Reading the interface between a minibinder and a DUF4352 domain-containing protein

The starting design is a 74-residue minibinder that lays its first helix across the strands of its target, a DUF4352 domain-containing protein.

Target sequence: MKRSSLYFLPLLLLLSFFACNTEKKEEVVEKKRIFEGFHPLMDEIVRSKKGVFRGLELNAKIEDIKTTETVQPVEAEKDRLYFEYVADSTTTYSIDYTIHNDSLEEINVQINCTDLELSSYLFCDLKDYYANKLPNPIEDQGAVVYNCYEGQRKPFVVTLSDNSTPSQGIINMVIYKDK

Starting design: MRERVRAAIIRAYYRMVFVEFRRYLRENGIDYDELGDRIPAAFAAFLAQNPGYSPETKAEIVEVLREKLAERAA

Near the middle of that helix, binder R11 and R15 form salt bridges with target E106. Farther along, binder R22, R23 and R26 meet an acidic patch made of target E75, E77 and E84. The third helix adds salt bridges through K68 and R72.

All structures and outcomes here are model predictions, untested by experiment. Each design is made from, and compared with, the best so far, called the working design. Mutations are always in the binder.

Is F18R/R23Y harmful or helpful? F18 rests against target R80, while R23 hydrogen-bonds to target Y82 and pairs with E84. Very harmful, the prediction suggests, and the binder cannot be placed reliably. A positive charge beside target R80 and the loss of a salt bridge could both contribute.

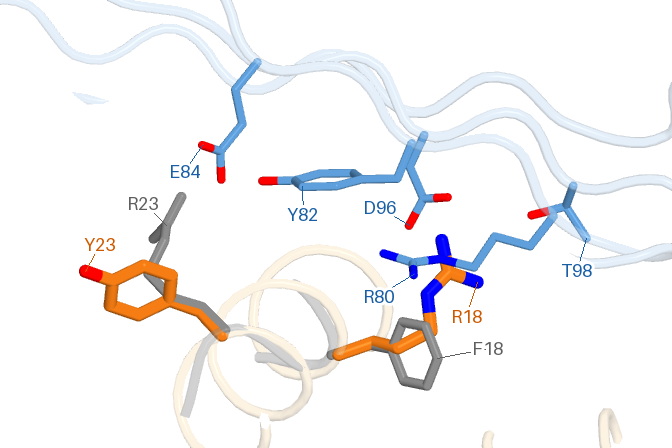
F18R/R23Y laid onto the earlier pose near target R80, Y82 and E84, with old side chains gray, new ones orange and target residues blue. In every panel, a dashed line is a polar contact in that particular model; a bond that most other predictions lack is treated as absent in the text.

How would binding shift with A12S/R22N/R72H? A12 grazes target T159, S161 and V174, R22 pairs with target E75 and E77, and R72 with target D79. It is predicted to weaken greatly. No dependable pose emerges, but removing arginines that face acidic residues is a plausible cause.

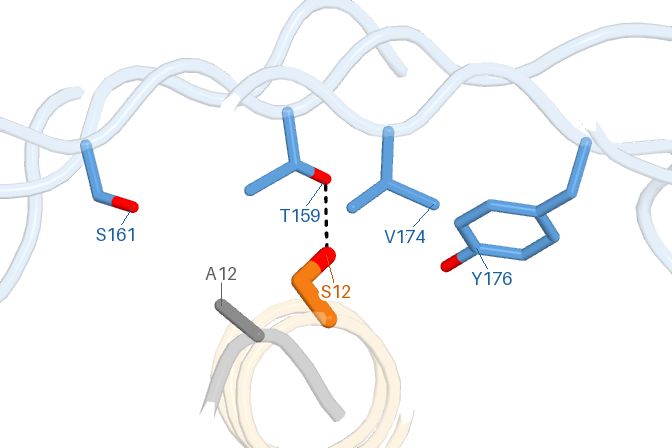
A12S beside target T159, S161, V174 and Y176.

Does R4E/R22L/R26S make a better or a worse binder? R4 pairs with target D178, R22 and R26 engage the acidic patch, and R26 also touches target V74. A far worse one, by prediction, with no trustworthy placement. The helix probably loses its charge match with the target at both ends.

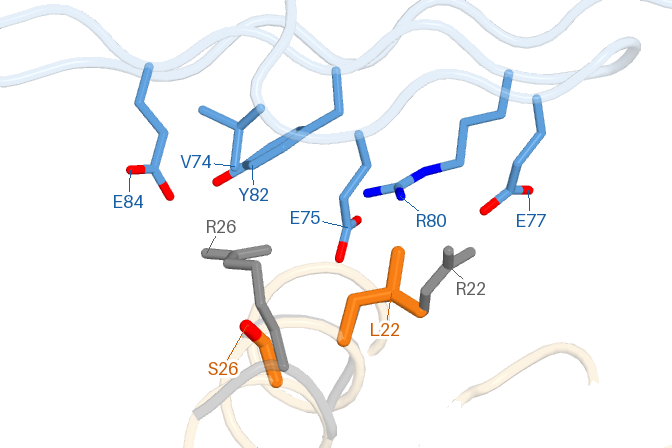
R22L/R26S laid onto the earlier pose near target V74, E75, E77 and E84.

What would you expect M1S/F18Y to do, given that M1 lies against target I138 and F18 against target R80? Predicted binding strengthens greatly, and this becomes the working design. Y18 keeps the R80 contact, while S1 only brushes target I138, which binder V5 now meets. Tyrosine may suit the polar surroundings by adding a hydroxyl to the ring, though neither mutation can be credited alone.

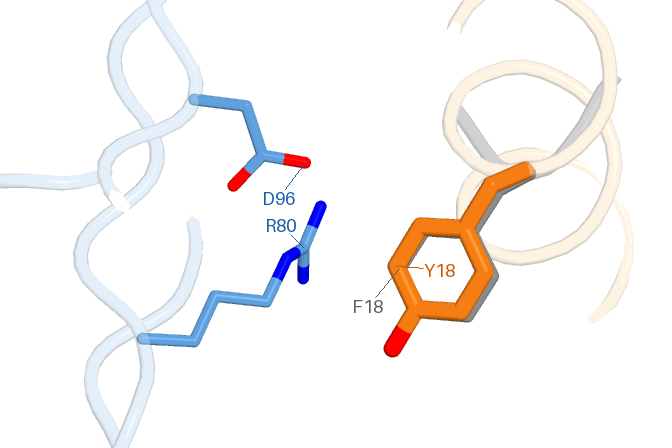
F18Y beside target R80 and D96.

Does A8N/R15T hurt or help? A8 sits against target V145 and T159, while R15 hydrogen-bonds to target T98, pairs with E106 and touches N108 and V174. It hurts, according to the model. N8 gains a hydrogen bond to target Y176, and T15 stays against target N108 and V174. Threonine is short and neutral, however, and losing the links to T98 and E106 likely outweighs the gains.

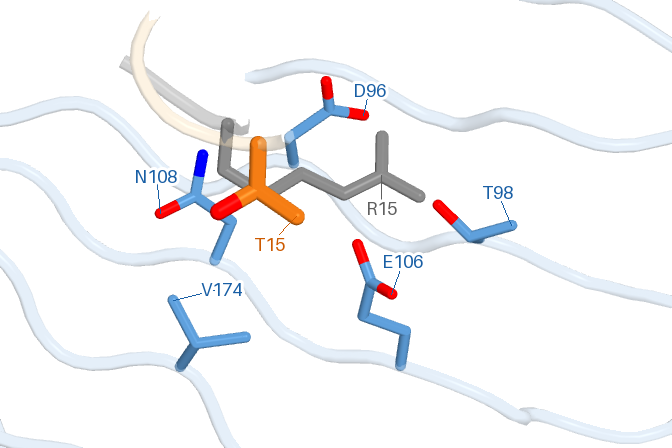
R15T among target T98, E106, N108 and V174.

How would binding respond to A12L/E71V? A12 scarcely reaches the target's strands, and E71 pairs with target K179 but lies near the like-charged E105. It is predicted to strengthen, and both mutations join the working design. L12 settles against target T159, S161, N172 and V174, while V71 skims target H100. Leucine probably fills space that alanine leaves empty, and relief of charge repulsion may also help.

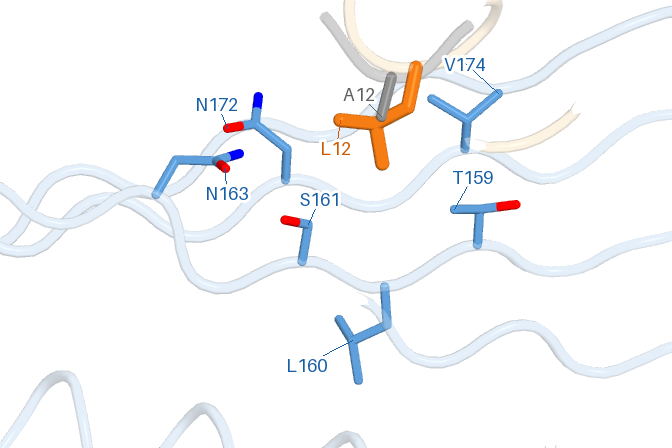
A12L among target T159, S161, N172 and V174.

Is the binder better or worse with M16L/R72K? M16 lies along target N163 and N172, and R72 both leans on target D79 and forms a salt bridge with it. Far worse, as modelled. L16 keeps only N172, and K72 keeps the salt bridge without the close packing. Even conservative swaps may give up reach and shape that matter.

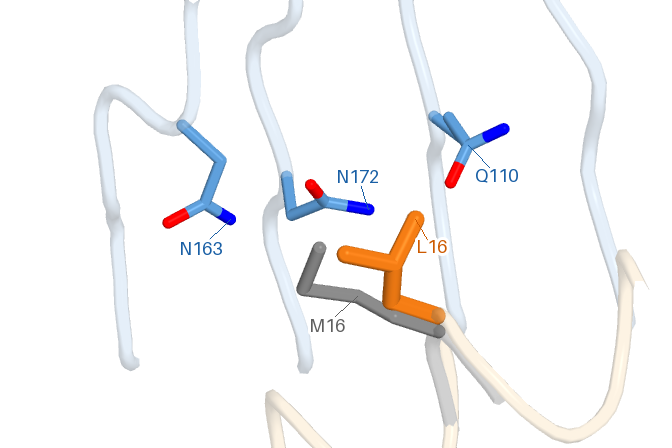
M16L near target Q110, N163 and N172.

What, if anything, should R11M/R23Y do to binding? R11 pairs with target E106 and touches Y176, while R23 holds target Y82 and E84. The model expects it to weaken. M11 still touches both partners but forms no salt bridge, and Y23 instead meets target L13, in the hydrophobic stretch near the target's N terminus. That contact seems a poor substitute for the lost polar ones.

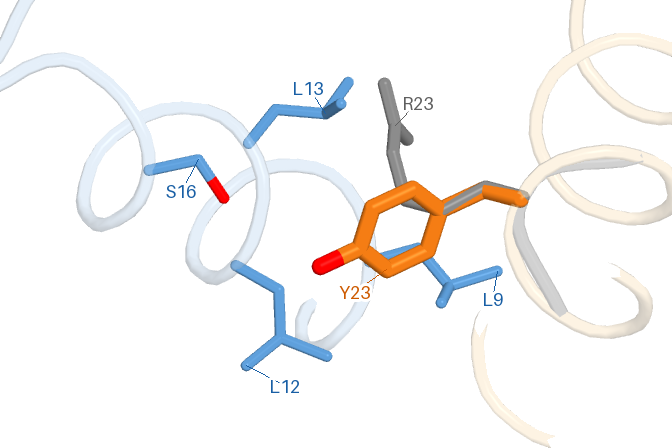
R23Y near target L9, L12, L13 and S16, with the old binder laid onto the new pose.

Is A8G/I9T harmful or helpful, when A8 touches target V145 and I9 touches target D140 and A143? Very harmful in the prediction, which leaves the binder's position uncertain. Both mutations remove nonpolar surface, and glycine tends to destabilize helices, so packing and helix stability may suffer together.

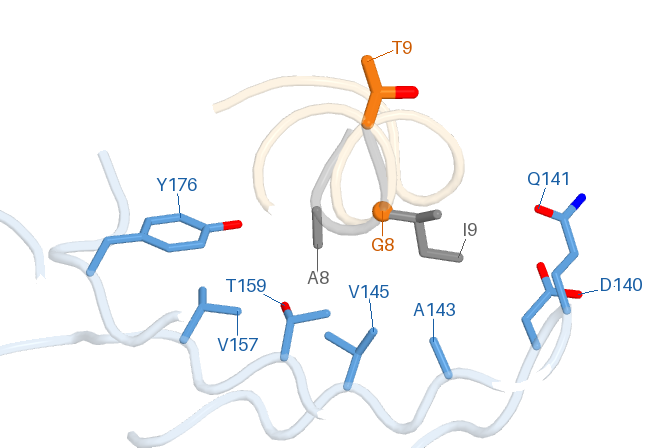
A8G/I9T laid onto the earlier pose near target D140, A143 and V145.

Which way would binding move with L12I/R23F? L12 covers target T159, S161, N172 and V174, and R23 bonds to target Y82 and E84. It is predicted to weaken sharply, and the pose shifts. I12 keeps the same neighbors, whereas F23 only brushes target Y7 and P10. Losing the arginine's polar links is the likelier cause, although isoleucine's different branching could contribute.

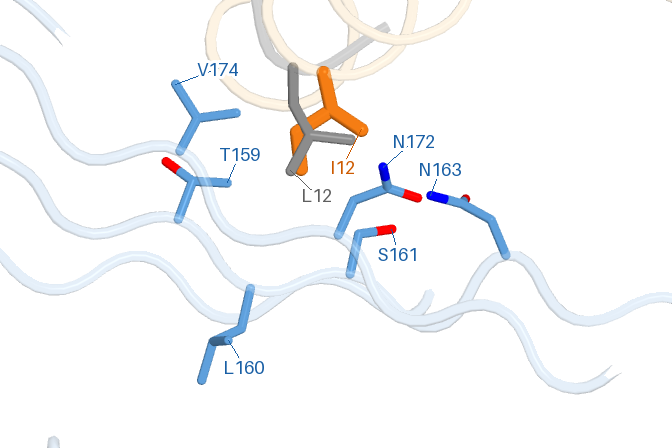
L12I among target T159, S161, N172 and V174.

Would you judge L12E/Y13L a better or a worse binder? L12 occupies that same patch around target V174, while Y13 has no lasting contact with the target. Far worse, by prediction. E12 hydrogen-bonds to target S161, binder L13 stays out of contact, and binder V5, A8 and M16 each lose some packing. Partly burying a charge probably costs more than the hydrogen bond returns.

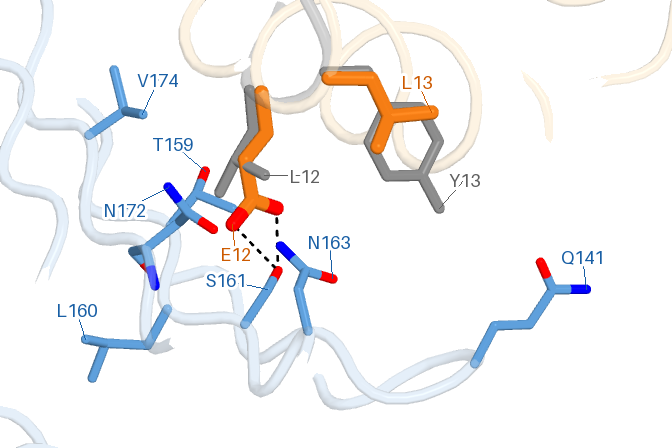
L12E/Y13L with target T159, S161, N172 and V174.

What would you expect from R6K/R11N/V71M? R6 grazes target Q141, R11 pairs with target E106 and rests on Y176, and V71 skims target H100. Predicted binding strengthens, and all three enter the working design. N11 hydrogen-bonds to target E106, K6 has no persistent partner, and M71 still only skims H100. The contacts do not explain the gain, but they suggest that the salt bridge at position 11 is dispensable.

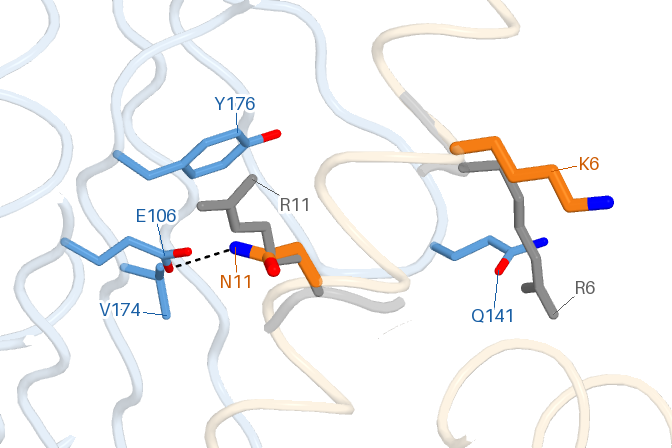
R6K/R11N with target E106, Q141, V174 and Y176.

Does L12S/Y18N/V19E help or harm? L12 covers the patch around target V174, Y18 lies against target R80, and V19 against target Y82 and D96. It harms predicted binding. S12 and E19 hydrogen-bond to target N163 and S94 respectively, but N18 loses touch with the target. The new polar bonds apparently fail to repay the lost packing.

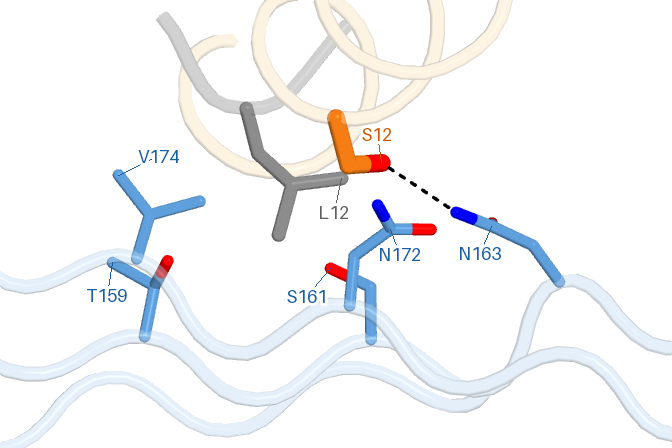
L12S among target T159, S161, N163 and N172.

How would binding shift if the binder took on R15I/K68Y? Both old residues pair with target E106, and R15 also contacts target T98, N108 and V174. It is expected to weaken greatly, and the model finds no reliable arrangement. Stripping E106 of its positive partners is a likely reason.

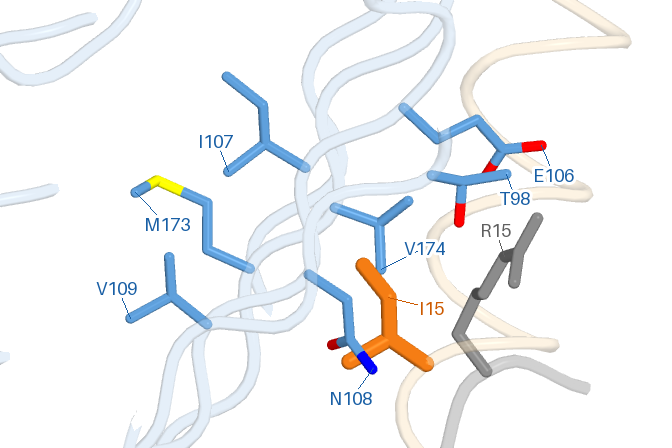
R15I laid onto the earlier pose near target T98, E106, N108 and V174.

Does A7Y/R22E/M71L give a better or a worse binder? A7 and M71 lightly touch target Y176 and H100 respectively, while R22 pairs with target E75 and E77 alongside R80. A far worse one, as computed. Binder Y7 rests on target Y176 and E22 pairs with target R80, but E22 also lies near the acidic target residues E75 and D96. Repulsion and the lost arginine bridges probably dominate.

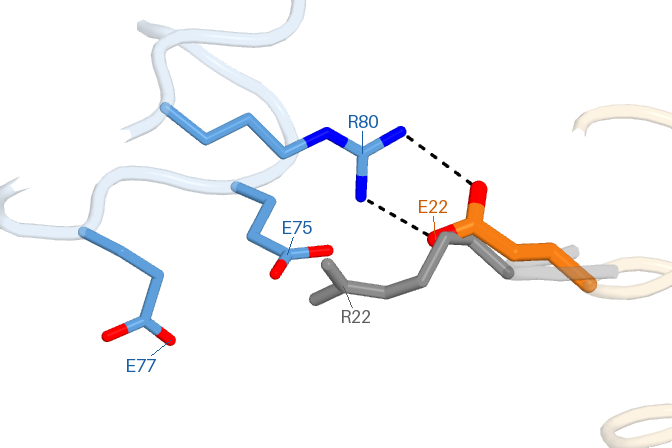
R22E beside target E75, E77 and R80.

What might M16A/V19R do to binding strength? M16 touches target N163 and N172, and V19 touches target Y82 and D96. The prediction is a large drop. A16 hardly reaches N172, R19 hydrogen-bonds to target S94 and Q110, and binder R23 loses its bond to target Y82. Alanine may leave a gap while the long arginine disturbs its neighbors.

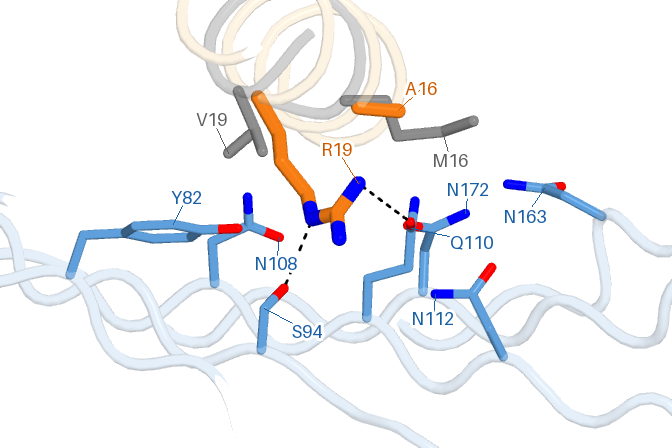
M16A/V19R with target Y82, S94, Q110, N163 and N172.

Is R4M/M16S harmful or helpful? R4 pairs with target D178, and M16 spans target N163 and N172. Harmful, the model suggests. M4 now touches target N147 and S16 hydrogen-bonds to target Q110, which seems too little to replace the salt bridge and methionine's packing.

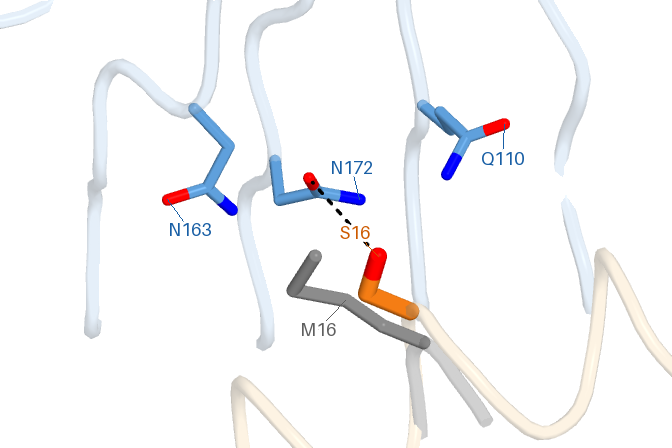
M16S near target Q110, N163 and N172.

The best design overall is the working design carrying M1S/R6K/R11N/A12L/F18Y/E71M. It is predicted to bind far better than the start, and its interface is modelled with confidence.

Final design: SRERVKAAIINLYYRMVYVEFRRYLRENGIDYDELGDRIPAAFAAFLAQNPGYSPETKAEIVEVLREKLAMRAA

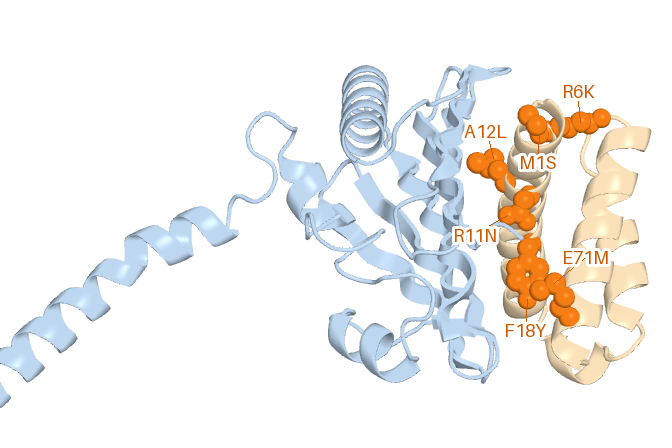
The whole final complex, with the target pale blue, the binder pale orange and side chains that differ from the start as orange spheres.

The predictions favor a helix that offers positive charge to this target's acidic residues. Binder R15 and K68 meet target E106, binder R22, R23 and R26 cover target E75, E77 and E84, and binder R4 and R72 reach target D178 and D79. Position 11 can do with a neutral hydrogen-bonding asparagine.

Between these charges, the predictions favor side chains that fit closely against the target: alanine at 8 against V145, isoleucine at 9 against D140 and A143, leucine at 12 beside V174, methionine at 16 along N163 and N172, tyrosine at 18 against R80, and valine at 19 against Y82.

They disfavor designs that replace the arginines at 15, 22 or 23, put an acid at 12, 19 or 22, shorten the side chain at 16, or trade packing for a scattered hydrogen bond. Because every design changes several residues together, each preference for a single position remains an inference.